Nanobody designs against chromosomal protein MC1

The target was chromosomal protein MC1, or possibly one domain of it: MSEKKYFVLMENGKDTSTVYHNKQPRQAALKAANKGHKDIRLRERGTDKVHVFTGQRNQVPKPASAPAWLKGDTVWKANVSKVGIERL

The starting nanobody, numbered sequentially along its chain, was: QVQLQESGGGLVQAGGSLRLSCAASEHLDYDYVLGWFRQAPGKEREFVAAIIWSGGETYYADSVKGRFTISRDNAKRTQYLQMSSLKPEDTAVYYCAASYGRYYDEENGFIDYWGQGTQVTVSS

All structures and outcomes here were predicted, and none came from measurement.

The first design made the change Y100Q in CDR3, where the tyrosine had rested against target K35. Predicted affinity was essentially unchanged, and the starting nanobody remained the running best. Glutamine hydrogen-bonded to K35 instead, suggesting that this position did not need an aromatic ring.

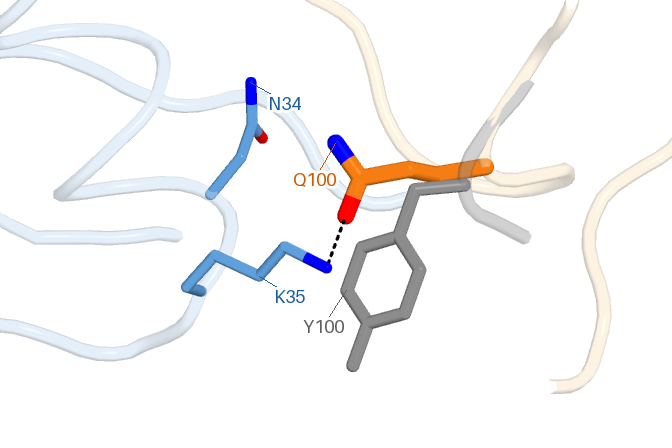
Y100Q with target N34 and K35, showing the old side chain in gray, the new one in orange and target residues in blue. Only one of the repeated predictions is pictured each time, with dashes for its possible hydrogen bonds; the discussion ignores those that don't recur across predictions.

The next design replaced the same tyrosine beside target K35 with arginine, Y100R. It outperformed the starting nanobody in silico and became the running best. The contacts did not explain the gain: arginine put a positive charge near that of K35, and binder Y103 lost its hydrogen bond to target R57.

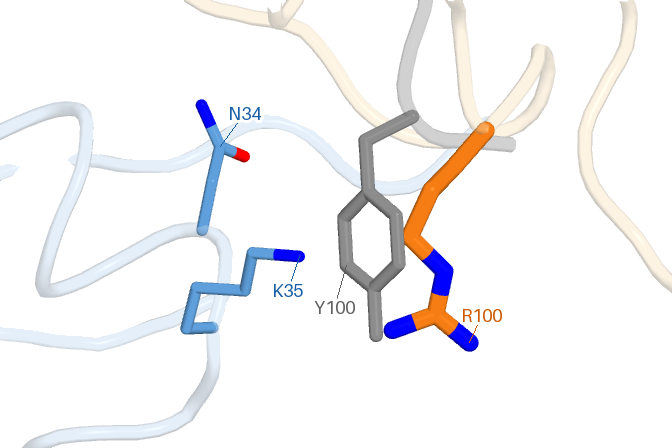
Y100R with target N34 and K35.

Y59F/E107W changed a CDR2 tyrosine that lay against target W69 and a CDR3 glutamate that touched target L30 and formed a salt bridge with R26. Predicted affinity held steady, and neither change was kept. Phenylalanine preserved the W69 contact, while tryptophan spread over target Q24, R26, Q27 and L30. The broader contact may have offset the lost salt bridge.

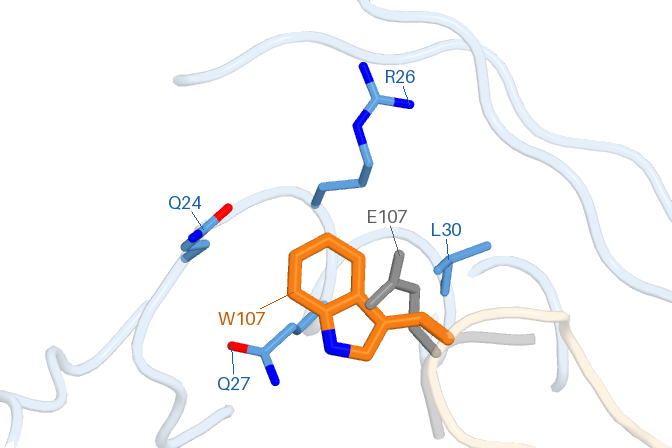
E107W with target Q24, R26, Q27 and L30.

Y103S/N108T shortened two CDR3 side chains. Y103 had leaned on target R57 and W76, while N108 had touched target K31 and hydrogen-bonded to the backbone of Q27. Predicted affinity increased, and both changes joined Y100R in the running best. Serine hydrogen-bonded to target N34, and threonine stayed against K31. Binder Y104 gained a backbone hydrogen bond to N34 and contact with W76, and binder Y59 reached target A68. The loop may have settled more closely around N34, though neither change could be credited alone.

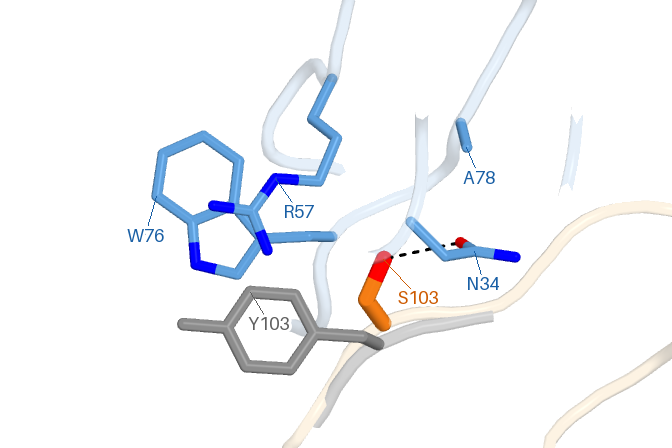
Y103S with target N34, R57, W76 and A78.

R102K/D105N/F110E altered three CDR3 residues. R102 had hydrogen-bonded to the backbone of target K71 and T74 and paired, backbone to backbone, with W76. D105 had touched target L30 and hydrogen-bonded to N34, and F110 had covered target P63, A66, P67, L70 and V75. The combination was predicted to weaken binding greatly and was discarded. No reliable complex emerged. Placing a carboxylate in the nonpolar patch around F110 was a plausible cause, but the other changes could have contributed.

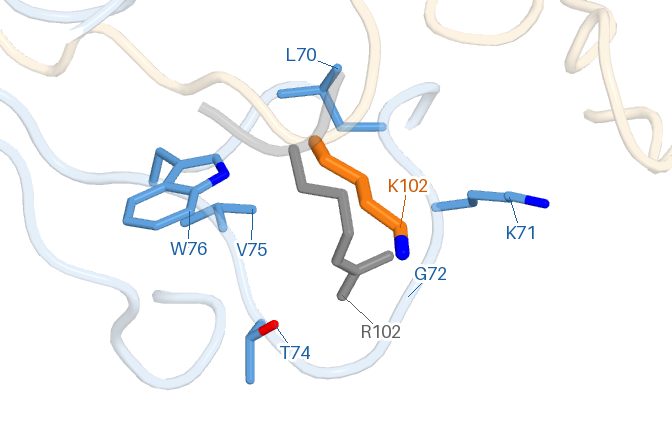
R102K with target L70, K71, G72, T74, V75 and W76.

In G101K/E106Q, the CDR3 glycine had only grazed target L70, while the glutamate had lain against target K77 in a salt bridge. This design underperformed the running best by a wide margin in silico. Its position on the target was uncertain. Glutamine could not preserve the charge pairing, and lysine added bulk where there had been no side chain, so either might have been costly.

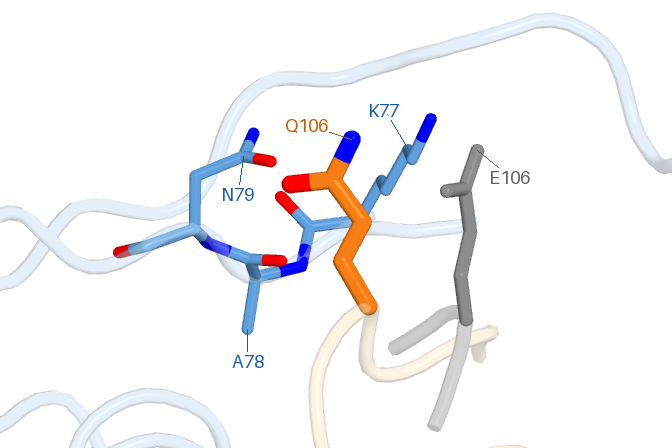
E106Q, overlaid on the earlier design's pose, with target K77, A78 and N79.

G101K was then tested alone, again replacing the glycine at the edge of target L70. Predicted affinity decreased, and the running best stood. Lysine merely brushed target N34 and L70, while binder R102 lost its hydrogen bond to T74 and binder Y104 lost its backbone bond to N34. With these neighbors, lysine seemed to disturb the loop. The milder loss also suggested that E106Q had added to the damage in the pair.

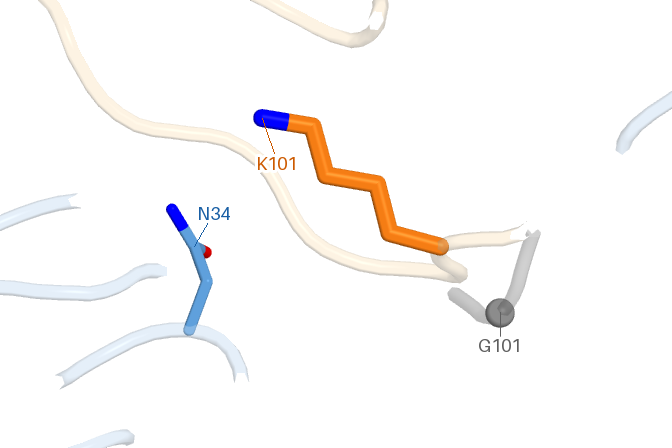
G101K with target N34.

Y30S/R102G changed a CDR1 tyrosine with no consistent target contact and the arginine that bonded to the backbone of target K71, T74 and W76. A steep decrease in predicted affinity ruled it out. Glycine kept the backbone pairing with W76 but lost the other bonds, and binder F110 slipped off target V75, although binder E57 gained a salt bridge with K71. Glycine may have made CDR3 too flexible, or Y30 may have supported the nanobody's own structure.

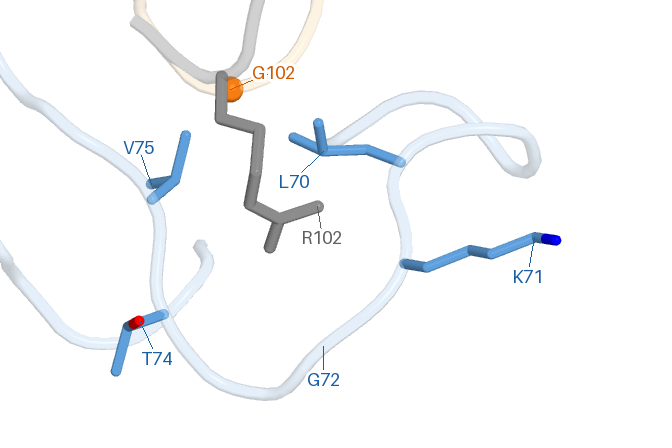
R102G with target L70, K71, G72, T74 and V75.

Y59K/R102L/F110V replaced the tyrosine on target A68 and W69, the arginine along the target backbone and the phenylalanine over the patch from P63 to V75. In silico, it fell far short of the running best. The complex could not be modelled with confidence. Losing aromatic rings from both contact areas probably hurt, though leucine's effect could not be separated.

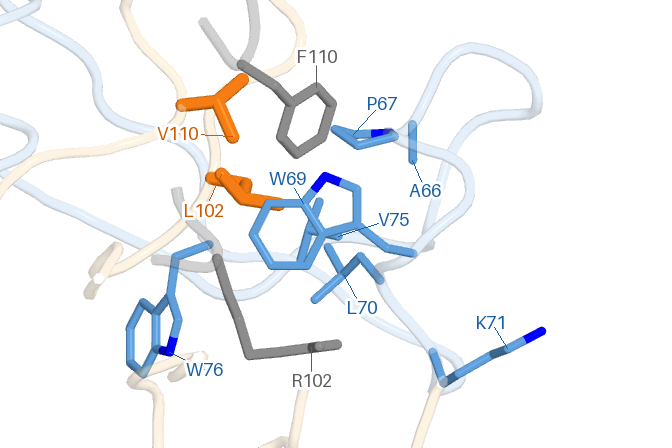
R102L and F110V with target A66, P67, W69, L70, K71, V75 and W76.

G55D changed a CDR2 glycine that had no lasting contact with the target. It was predicted to weaken binding sharply and was dropped. No dependable pose was found, and contacts offered no explanation. Glycine permits backbone angles that other residues strain to adopt, so it may have been needed for the CDR2 turn.

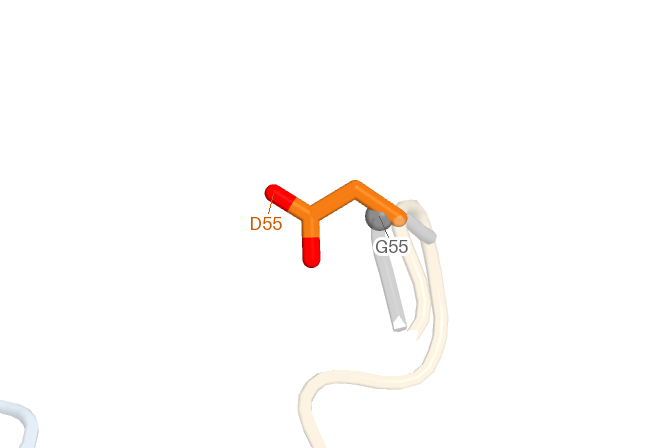
G55D, overlaid on the earlier design's pose, with no target residue near enough to draw.

R100L/S103Y removed the arginine near target K35 and restored tyrosine in place of the serine bonded to target N34. Predicted affinity decreased greatly, leaving the running best in place. The binding arrangement was unresolved. Both positions lost residues that had arrived with earlier gains, but Y103 had been tolerated before, so its bulk alone was an unlikely explanation.

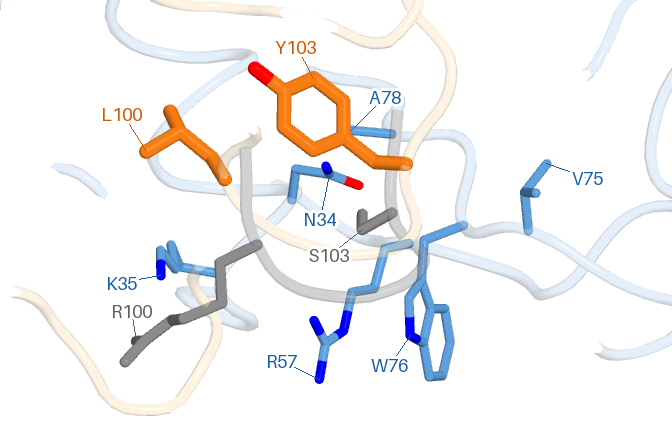
S103Y and R100L with target N34, K35, R57, V75, W76 and A78.

E57D shortened a CDR2 glutamate that made no steady contact with the target. The design underperformed badly in silico and was not kept. Aspartate made no steady contact either, leaving the loss unexplained. Glutamate had reached target K71 in the Y30S/R102G design, so its extra length may have mattered.

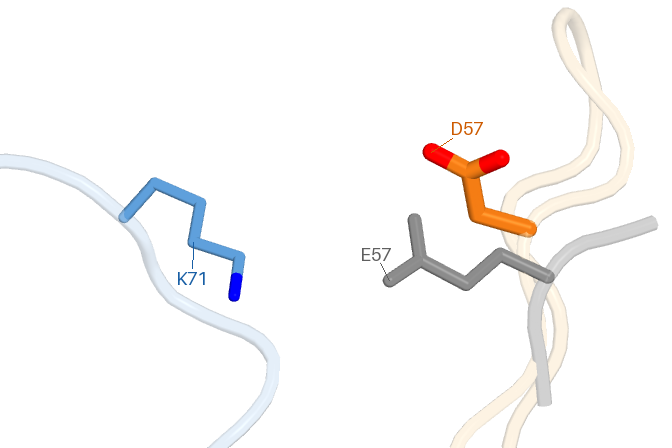
E57D with target K71.

S103Y/E106P replaced the serine bonded to target N34 and the glutamate paired with target K77. The result was a large decrease in predicted affinity, and both changes were discarded. No credible complex was obtained. Besides removing the charge, proline would have restricted the backbone close to where CDR3 paired with the target's strand, though the tyrosine may have shared the blame.

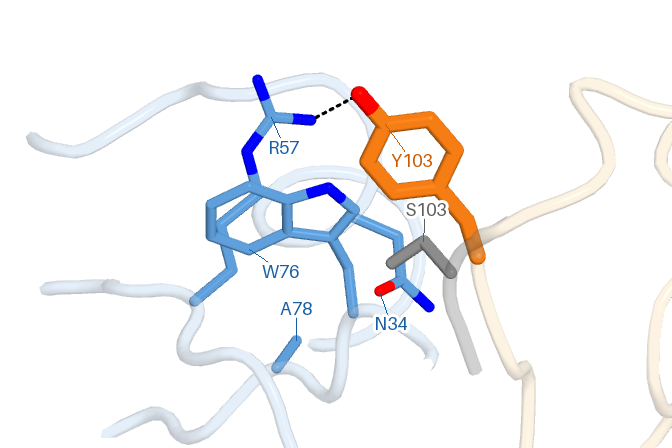
S103Y with target N34, R57, W76 and A78.

F110T changed only the phenylalanine that covered target P63, A66, P67, L70 and V75. Binding was predicted to weaken severely, so phenylalanine stayed. The nanobody could not be placed reliably. A small, polar threonine probably could not cover this broad nonpolar surface, consistent with the losses in the designs carrying glutamate or valine here.

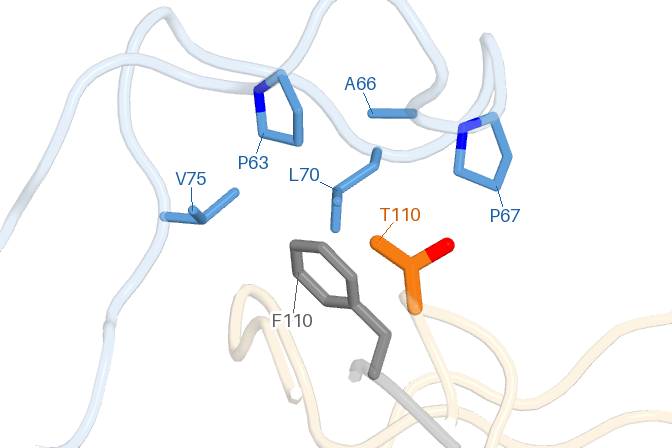
F110T with target P63, A66, P67, L70 and V75.

I52Y/Y59F/T108Y changed a CDR2 isoleucine that skimmed target W69, the tyrosine on A68 and W69, and the threonine against target K31. It greatly underperformed the running best in silico. The pose was again uncertain. Because Y59F had been tolerated in an earlier pair, crowding by one or both new tyrosines seemed the likelier cause.

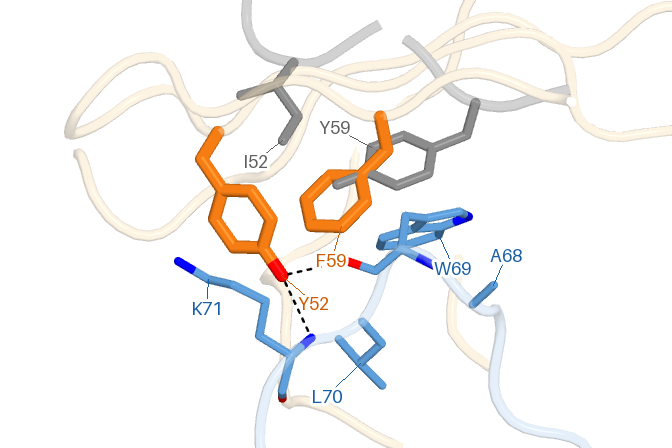
Y59F and I52Y with target A68, W69, L70 and K71.

S99Y/D105L replaced a CDR3 serine in slight contact with target W69 and the aspartate that touched target L30 and bonded to N34. Predicted affinity dropped steeply, and neither change was retained. There was no trustworthy complex to inspect. Tyrosine may have been too large beside W69, and leucine's side chain could not supply the hydrogen bond to N34.

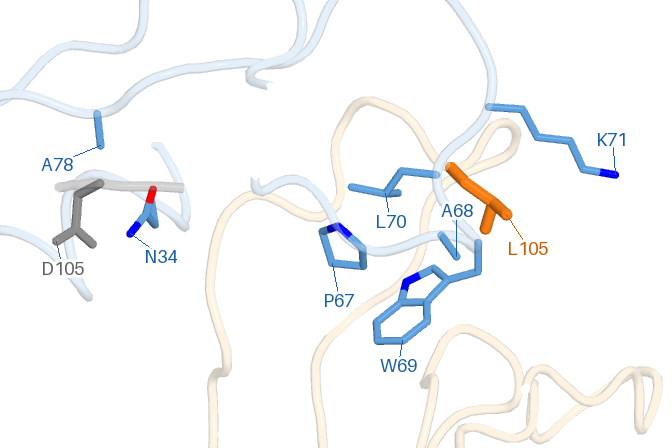
D105L, overlaid on the earlier design's pose, with target N34, P67, A68, W69, L70, K71 and A78.

S99A/G101K/R102N changed the serine near target W69, the glycine near L70 and the arginine bonded to the backbone of K71, T74 and W76. The combination was predicted to strengthen binding, and all three changes entered the running best. Alanine settled against W69, the backbone of K101 hydrogen-bonded to W69, and asparagine kept the backbone pairing with W76. In CDR1, D29 gained a salt bridge and Y32 a hydrogen bond to target K35, which lost its salt bridge with binder D112. Since G101K alone had been unfavorable, its effect apparently depended on its neighbors. Asparagine may have made room for it or relieved repulsion within the loop.

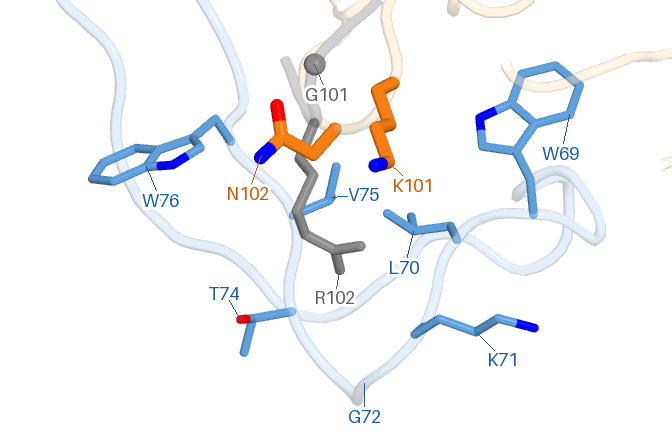
R102N and G101K with target W69, L70, K71, G72, T74, V75 and W76.

V33N/N102S/Y104W changed a CDR1 valine against target W69, the asparagine paired with target W76 and the central CDR3 tyrosine. Y104 had touched target P63, V75, W76 and K77, with backbone hydrogen bonds to N34, W76 and A78. Predicted affinity decreased drastically, and the running best was retained. No convincing pose remained. A polar residue beside W69 or an oversized ring at 104 could have been responsible, but no change was isolated.

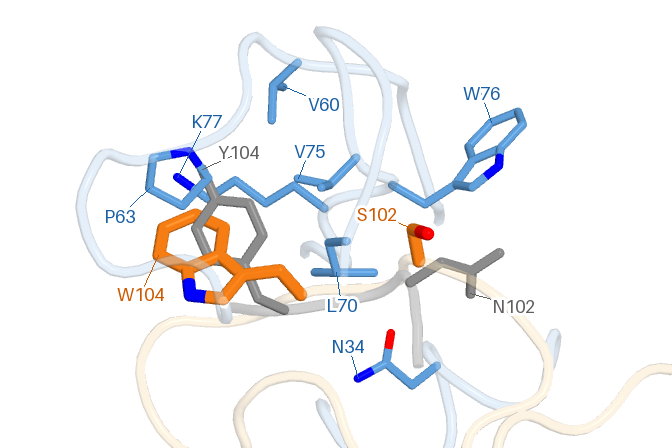
Y104W and N102S with target N34, V60, P63, L70, V75, W76 and K77.

The best design overall carried S99A/Y100R/G101K/R102N/Y103S/N108T, all in CDR3. It far outperformed the starting nanobody in silico, and its interface was predicted with confidence.

Its sequence was: QVQLQESGGGLVQAGGSLRLSCAASEHLDYDYVLGWFRQAPGKEREFVAAIIWSGGETYYADSVKGRFTISRDNAKRTQYLQMSSLKPEDTAVYYCAAARKNSYDEETGFIDYWGQGTQVTVSS

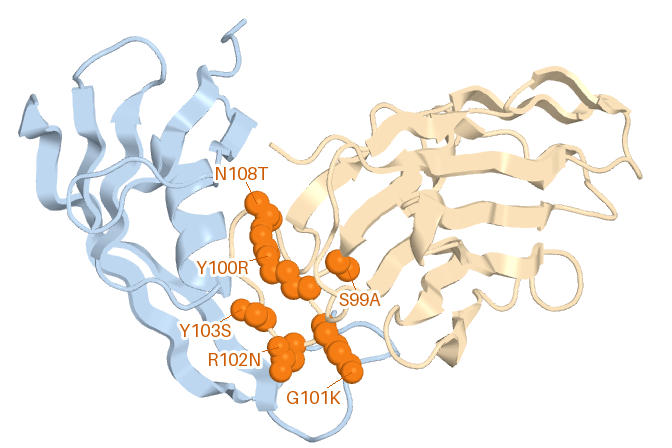
The final complex, with the target in pale blue, the nanobody in pale orange and side chains differing from the start as orange spheres.

The predictions favored a CDR3 that paired with the target's strand at W76 and A78 through the backbone of binder N102 and Y104. They also favored a large hydrophobic ring at binder 110, covering target A66, P67, L70 and V75. Target W69 was surrounded by binder V33, A50, I52, Y59 and A99, a set of compact nonpolar side chains and an aromatic ring. On the target's helix, N34 suited small hydrogen-bonding partners at binder 103 and 105, with arginine preferred nearby at 100. Acidic binder residues met the basic rim, with D29 at target K35, E57 at K71, E107 at R26 and D112 at K31, although E107 appeared replaceable.

The clearest changes to avoid were a small polar residue at binder 110, G55D, E57D, and G101K without its accompanying changes. Added bulk at binder 52, 99, 104 or 108 and loss of the acid at 105 or 106 were also disfavored, but only in combinations, so those cautions were less certain.